Side-chain replacements in a nanobody designed against a DUF2007 protein

The starting design is a nanobody modelled against a helical face of its target, a DUF2007 domain-containing protein from Cyanobacteriota. All structures and binding outcomes here are computed predictions, not measurements.

Target sequence: MSWITLRTTAMRWEAELMEQVLAAHGIPARIVDLGLTSYMGMGSPAALQVQSAHQWAARLLLSPIEEELESAD

Starting nanobody: QVQLQESGGGLVQAGGSLRLSCAASGSTSGIVLMGWYRQAPGKQRELVAHSTRRNRAIYADSVKGRFTISRDNAKNTVYLQMNSLKPEDTAVYYCNALAPSSSGRGAQYWGQGTQVTVSS

Predicted starting complex, target first:
């Protein structure tokens, strides 16, 4: 069982909200900081990771949230 | 900060229905998700449903087809319509909101809970 990156986010809080949804469904997740700096005030680029056994379930659960965050552009 | 207030809980017979409401106040414009968790005595708190600002819903498998979440953004309120209630739905139901914080971290906010009791 290995950690895989489900997606990257421009801001850490985006990954943290997704992590909280995954945790609510019993899916362990972790966040890896991808940037050297977070001086933008709202966070820094991050990778949201899950174990490979949960990849399918995690992508299905996160789809509505990803739509919400993409529309903020 | 966000304050959440639940209402609509009570006692109902199996097969019956209840509608829960949760109103958010305070700094509500940043809320991404609103939803419901529940906790029965001696069990861990579990997700029931989340709704996005676009009214896209995420449900626990145990409630799909019976519960419907909806969100009224103008009132900063989320609703949970609970149909075909079963004794195993008996729990304290907590409103939950997920939002960014000023630190760039995610934040959760919780209501005080409302009791739902389903008699057999």
């Amino acid at each position: 069982m290995s950690w895989i990156t489900l997606r990257t986010t421009a801001m850490r809080w985006e990954a943290e909200l997704m992590e909280q949804v995954l945790a609510a469904h019993g899916i362990p997740a972790r966040i890896v900081d991808l940037g050297l700096t977070s001086y933008m005030g709202m966070g820094s680029p991050a990778a949201l990771q899950v174990q490979s056994a949960h990849q399918w379930a995690a992508r299905l659960l996160l789809s509505p949230i990803e739509e919400e965050l993409e529309s903020a552009d | 900060q966000v304050q959440l207030q639940e209402s609509g809980g009570g006692l109902v017979q199996a097969g019956g229905s209840l509608r829960l409401s949760c109103a958010a106040s305070g700094s509500t414009s940043g809320i991404v998700l609103m939803g419901w968790y529940r906790q029965a005595p001696g069990k861990q708190r579990e997700l029931v449903a989340h709704s996005t600002r676009r009214n896209r819903a995420i449900y626990a498998d145990s409630v799909k087809g019976r519960f419907t979440i909806s969100r009224d953004n103008a009132k900063n309120t989320v609703y949970l319509q609970m149909n075909s209630l079963k004794p195993e739905d008996t729990a304290v139901y907590y409103c939950n909101a997920l939002a960014p914080s000023s630190s760039g971290r995610g934040a959760q906010y919780w209501g005080q809970g409302t009791q739902v009791t389903v008699s057999s």

Numbering is sequential along each chain and follows no antibody scheme. In the binder's first binding loop, CDR1, Val32 rests against target Trp13 and Leu17, and Leu33 against target Ile65. CDR2 lies along the target from Pro64 to Ser71, with binder Arg53 and Arg56 forming salt bridges to target Glu68 and Glu67, respectively. CDR3 covers target Arg12, Trp13, Glu16, Leu17 and Gln20, while framework Leu47 meets target Ala24 and His25. Each variant carries replacements in the binder and is compared with the best design so far, called the template.

Leu33Phe/Arg54Thr is a poorer predicted binder than the starting design, which remains the template. Leu33 had contacted target Ile65, and Arg54 had hydrogen-bonded to target Ser71 and the Glu67 backbone. The variant cannot be placed reliably. A phenyl ring may crowd the interface, or threonine may be too short to reach arginine's partners.

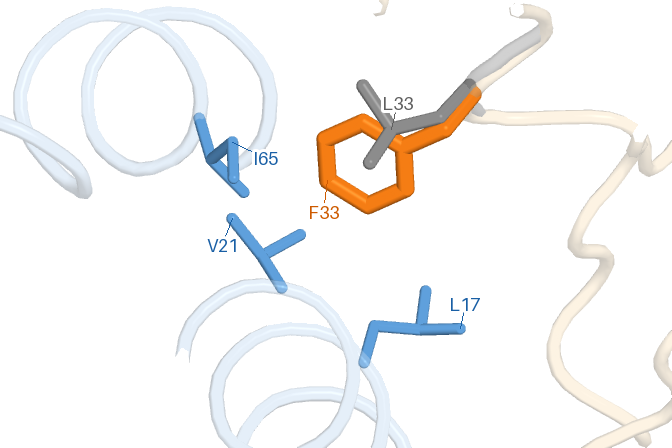
Leu33Phe is overlaid on the template's pose, with the old side chain gray, the new one orange and target Leu17, Val21 and Ile65 blue. Only one of the repeated predictions is pictured each time, with dashes for its possible hydrogen bonds; the discussion ignores those that don't recur across predictions.

Val32Leu/Arg54Pro is also expected to hurt and is set aside. Its position on the target is uncertain. Leucine lengthens a side chain already touching target Trp13 and Leu17, while proline removes the hydrogen-bonding groups of Arg54 and constrains the CDR2 backbone. Either change could be responsible.

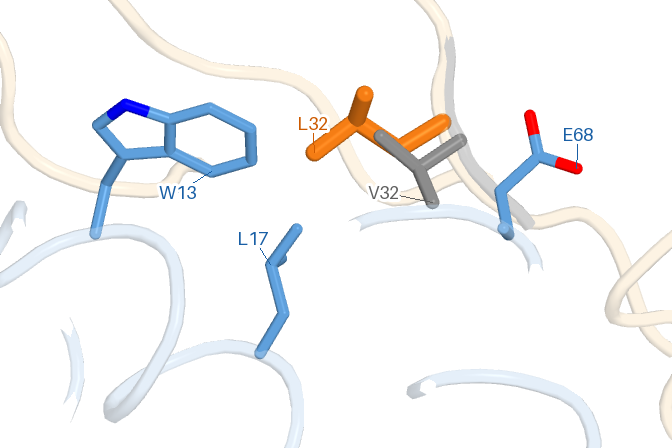
Val32Leu is superimposed on the template's pose beside target Trp13, Leu17 and Glu68.

Tyr59Ala/Gln108Ser is a better predicted binder and becomes the template. Binder residue 59 only grazes target His25, as either tyrosine or alanine, and Ser108 keeps little of the contact that Gln108 made with target Gln20. The larger side chains appear dispensable, but the contacts do not explain the gain.

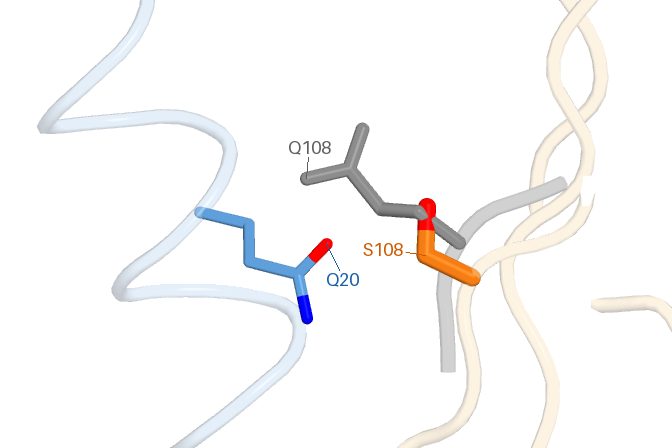
Gln108Ser is shown next to target Gln20.

Pro100Ile/Ser108Asp is a far poorer predicted binder and is dropped. In the template, Pro100 lies against target Trp13, and Ser108 is at the fringe of target Gln20. No dependable pose emerges for the variant. Losing the rigid proline ring may loosen CDR3, and aspartate brings a charge that is costly to shield from water, but the two effects are not separated.

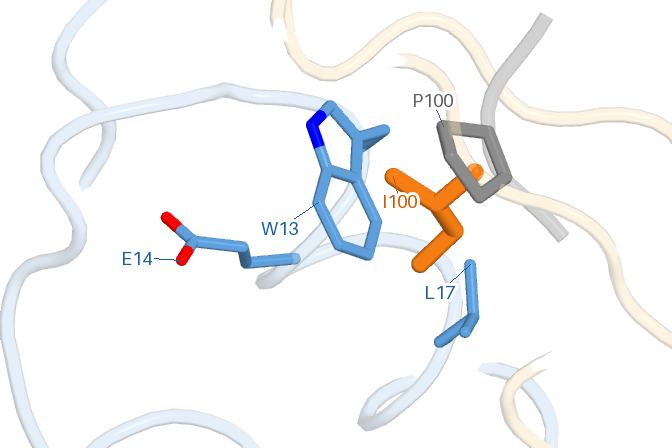
Pro100Ile is laid over the template's pose near target Trp13, Glu14 and Leu17.

His50Ile is expected to hurt, so histidine stays. His50 scarcely reaches target Val21, whereas isoleucine settles against target Ile65 and the nanobody shifts. Binder Tyr37 gains a hydrogen bond to target Gln20, and binder Leu47 and Asp61 meet target Val21 and His25, respectively. In exchange, binder Val32 leaves target Trp13, Thr52 leaves target Pro64, and the Arg53 backbone loses a hydrogen bond to target Glu68. The new hydrophobic contact seems to draw the loops out of a more favorable arrangement.

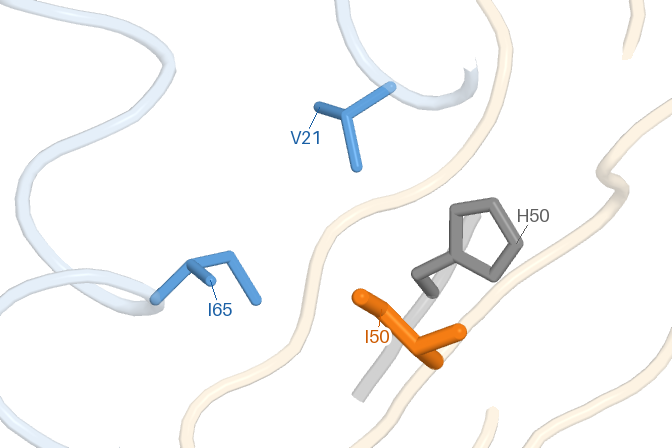
His50Ile is shown with target Val21 and Ile65.

Leu33Pro/Ala59Leu gives a much poorer predicted binder and is not kept. Its binding mode is unresolved. Proline replaces the leucine that contacts target Ile65 and removes a backbone amide hydrogen, which could distort the end of CDR1. Ala59 had little contact with target His25, although a cost from the larger leucine cannot be excluded.

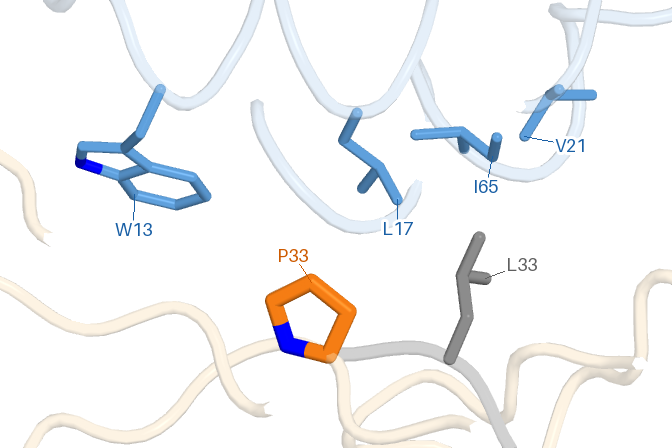
Leu33Pro appears with target Trp13, Leu17, Val21 and Ile65.

Arg53Ser/Gly106Asn is expected to hurt greatly, and the template stands. Arg53 had engaged target Glu68 through packing, a salt bridge and a backbone hydrogen bond, while the Gly106 backbone had bonded to target Glu16. Serine cannot form the salt bridge, and polar asparagine may suit the surroundings of position 106 poorly. Without a trustworthy pose, both explanations are tentative.

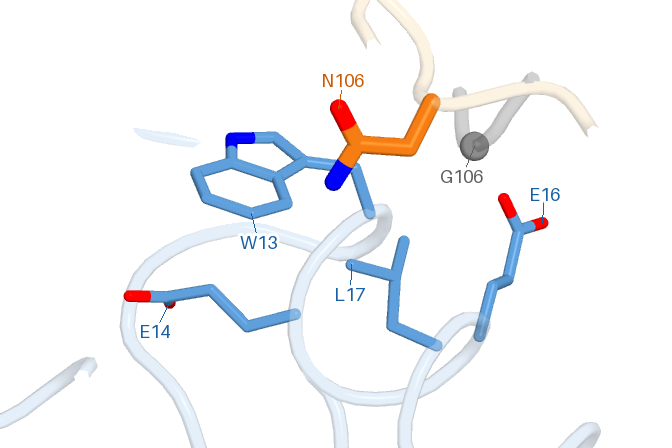
Gly106Asn is overlaid on the template's pose with target Trp13, Glu14, Glu16 and Leu17.

Ile58Leu/Leu98Tyr is expected to help, and both replacements join the template. Leu58 covers target Pro64 and Ile65 as isoleucine did. Leu98 had touched target Leu17 and Gln20; Tyr98 stays against Leu17 and hydrogen-bonds to the target backbone at Trp13 and Leu17. Binder Leu33 also gains contact with target Leu17. Tyrosine plausibly suits this helix by offering both a nonpolar ring and a hydroxyl, though the gain belongs to the pair.

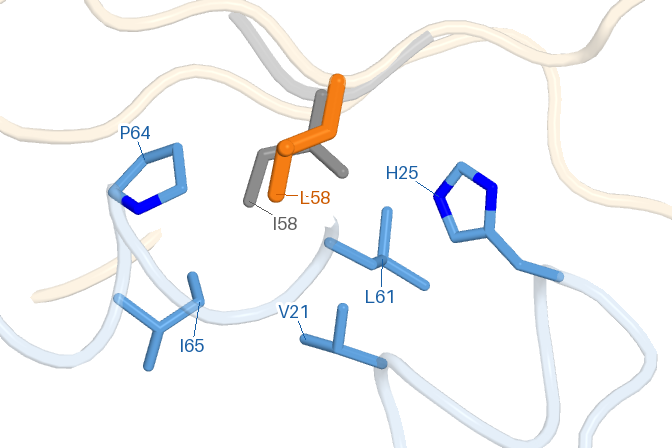
Ile58Leu is shown among target Val21, His25, Leu61, Pro64 and Ile65.

Arg105Gln alone makes a far poorer predicted binder and is discarded. Arg105 lies against target Arg12 and Glu16, forming a salt bridge with the glutamate despite the like charge of Arg12 nearby. With glutamine, the nanobody has no well-defined placement. In this template, arginine's packing and charge pairing together appear to outweigh any repulsion.

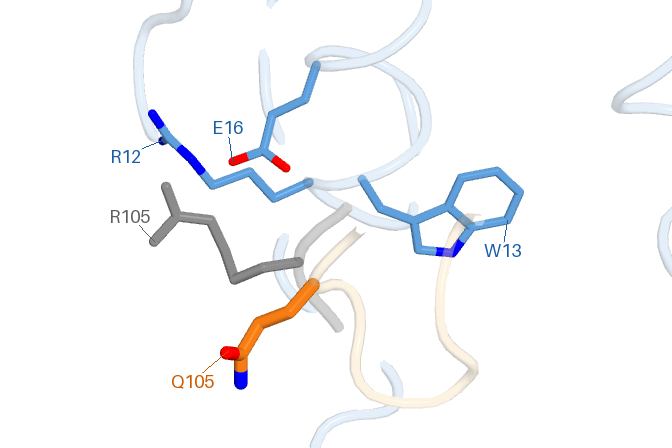
Arg105Gln is superimposed on the template's pose beside target Arg12, Trp13 and Glu16.

Gly106Leu is a far better predicted binder and is carried forward. Glycine offered only a backbone hydrogen bond to target Glu16. Leucine preserves it and adds side-chain contact with target Trp13, Glu16 and Leu17. Elsewhere, binder Val32 gains contact with target Leu17 and binder Leu58 with target Leu61, while Tyr98 trades its bonds to the target backbone for one to target Gln20. The likely benefit is that leucine buries nonpolar surface that glycine left uncovered.

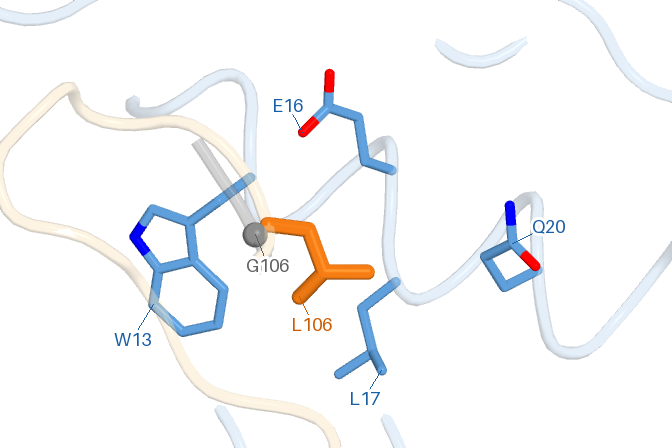
Gly106Leu is shown with target Trp13, Glu16, Leu17 and Gln20.

Arg53Lys leaves predicted binding about the same and is not adopted. Lysine retains the packing and backbone hydrogen bond with target Glu68 but not the salt bridge, and the backbone of binder Arg54 gains a bond to that glutamate. This suggests that the salt bridge is worth little or is readily compensated.

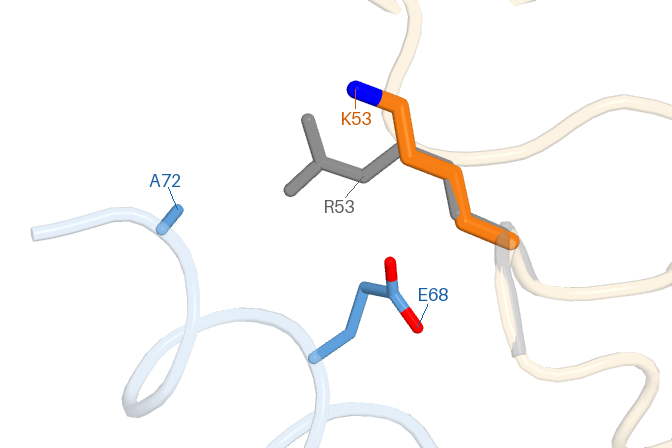
Arg53Lys appears beside target Glu68 and Ala72.

Thr52Trp/Arg56Ala is expected to hurt severely and is rejected. Thr52 touched target Pro64 and Glu68, whereas tryptophan spreads across target Leu17, Val21, Ile65 and Glu68. Ala56 has no stable partner, giving up arginine's contact with target Pro64 and its salt bridge to Glu67. Binder Arg54 gains interactions with target Glu68 and Ser71, but Leu33 loses target Ile65, and Arg53 loses its packing and salt bridge with target Glu68. The bulky indole may displace its neighbors, the loss of Arg56 may be costly, or both.

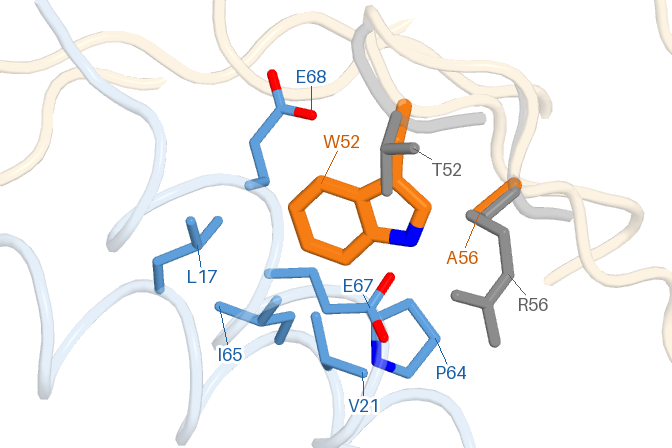
Thr52Trp/Arg56Ala is shown with target Leu17, Val21, Pro64, Ile65, Glu67 and Glu68.

Arg105Gly/Leu106Tyr is a much poorer predicted binder, leaving the template unchanged. The variant finds no convincing position. Glycine removes the side chain that met target Arg12 and Glu16 and makes the loop more flexible, while tyrosine may be too large for leucine's place against target Trp13, Glu16 and Leu17. Neither replacement can be singled out.

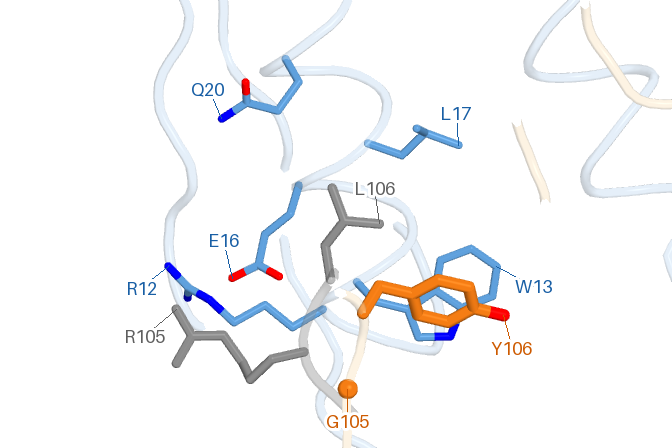
Arg105Gly/Leu106Tyr is laid over the template's pose with target Arg12, Trp13, Glu16, Leu17 and Gln20.

Gly104Ala is expected to make little difference, and glycine is retained. Both residues form the same backbone-to-backbone hydrogen bond with target Trp13. That interaction needs no side chain, which may be why an added methyl group is tolerated without benefit.

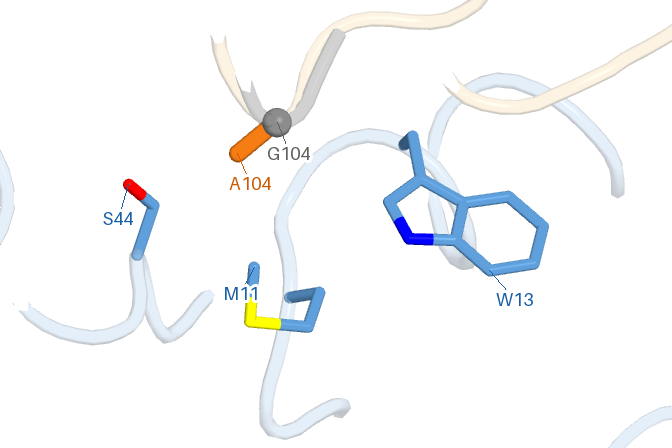
Gly104Ala is shown near target Met11, Trp13 and Ser44.

Pro100Val yields a poorer predicted binder, so proline remains. Valine still touches target Trp13, but binder Gly104 loses its backbone bond to that residue, and binder Arg105 moves out of contact with target Arg12. These losses farther along the loop suggest that proline shapes CDR3 in a way that a similarly sized hydrophobic residue cannot.

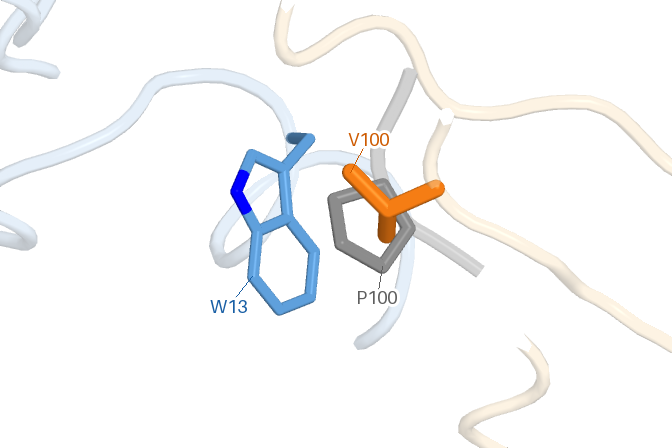
Pro100Val appears next to target Trp13.

Thr52Lys/Ala59Tyr is expected to hurt greatly and is not carried forward. The modelled complex is too uncertain to assign new contacts. Lysine puts a long, charged chain where compact threonine met target Pro64 and Glu68, which may crowd the site. Tyrosine restores the starting residue near target His25 and partly reverses an earlier favorable pair, so it may contribute too.

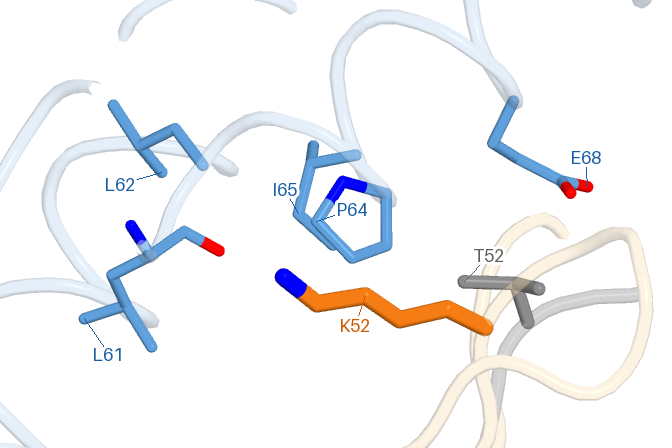
Thr52Lys is overlaid on the template's pose among target Leu61, Leu62, Pro64, Ile65 and Glu68.

Gly104Asp is about level with the template in predicted binding and does not replace it. Aspartate keeps the backbone bond to target Trp13, contacts target Met11 and Arg12, and hydrogen-bonds to the target backbone at Arg12, Trp13 and Ser44. Binder Leu106, however, loses contact with target Trp13. That loss and the cost of removing water from a carboxylate may cancel the added bonds.

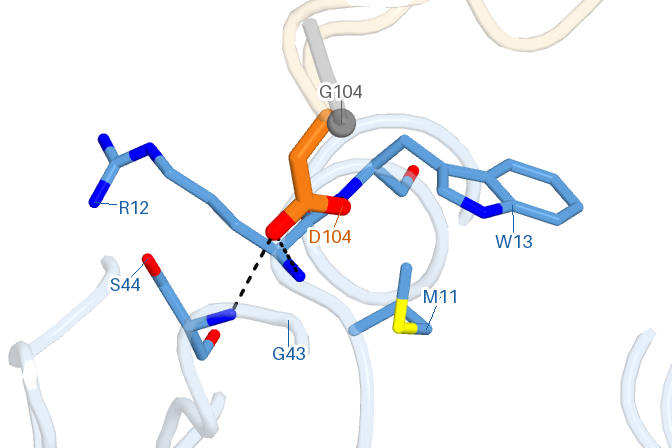
Gly104Asp is shown with target Met11, Arg12, Trp13, Gly43 and Ser44.

Arg53Asn/Arg105His is predicted to be roughly neutral, and the template is kept. Asn53 preserves the packing and backbone bond with target Glu68 and substitutes a hydrogen bond for the salt bridge. His105 likewise touches and hydrogen-bonds to target Glu16, without arginine's salt bridge or its close approach to target Arg12. Binder Leu58 loses contact with target Leu61. Hydrogen bonds can apparently stand in for charge pairs in this combination, perhaps aided by reduced repulsion. Glutamine at position 105 was tried before Leu106 was present, so it cannot be compared directly with histidine.

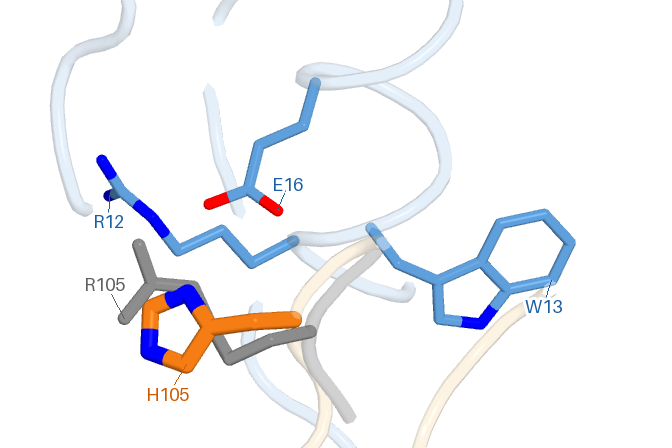
Arg105His appears beside target Arg12, Trp13 and Glu16.

The best design overall carries Ile58Leu/Tyr59Ala/Leu98Tyr/Gly106Leu/Gln108Ser. It is a far better predicted binder than the starting nanobody, and its interface is modelled with confidence.

Final sequence: QVQLQESGGGLVQAGGSLRLSCAASGSTSGIVLMGWYRQAPGKQRELVAHSTRRNRALAADSVKGRFTISRDNAKNTVYLQMNSLKPEDTAVYYCNAYAPSSSGRLASYWGQGTQVTVSS

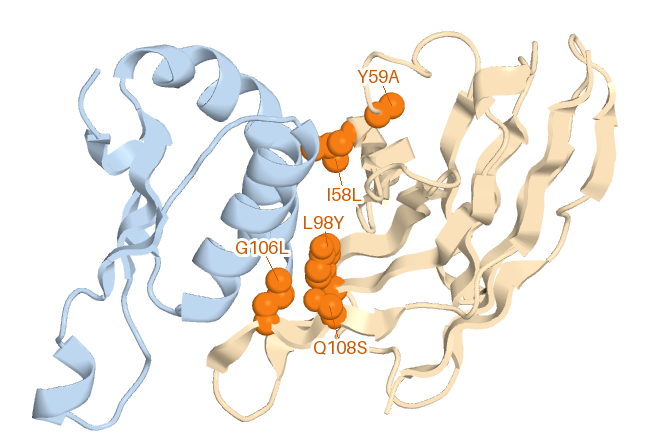
The whole final complex shows the target in pale blue and the binder in pale orange, with side chains that differ from the start as orange spheres.

The predictions favor a binder that covers target Trp13 and Leu17 with nonpolar side chains while supplying polar partners for target Glu16 and Gln20. Leucine at binder position 106 has the clearest support, giving a large predicted gain by itself. Binder Val32, Leu33 and Tyr98 complete this patch, and Pro100 appears to maintain the loop's shape. Position 105 is best kept engaged with target Glu16: arginine serves, as does histidine in one paired variant, whereas the glutamine and glycine variants fare badly. Position 104 bonds through its backbone and accepts glycine, alanine or aspartate.

Along target Pro64 to Ser71, the favored arrangement has leucines at binder positions 33 and 58 against target Ile65, compact threonine at 52, and arginines at 54 and 56 beside target Glu67, although these positions were changed only in pairs. Binder position 53 can meet target Glu68 with arginine, lysine or, in the pair tested, asparagine. Small residues suffice at 59 and 108. The predictions argue against replacing binder Pro100 or putting isoleucine at 50 and, less directly, against proline at 33 or 54 and large side chains at 52. Added contacts are not expected to help when they come at the expense of the existing fit on target Trp13 and around Pro64 and Ile65.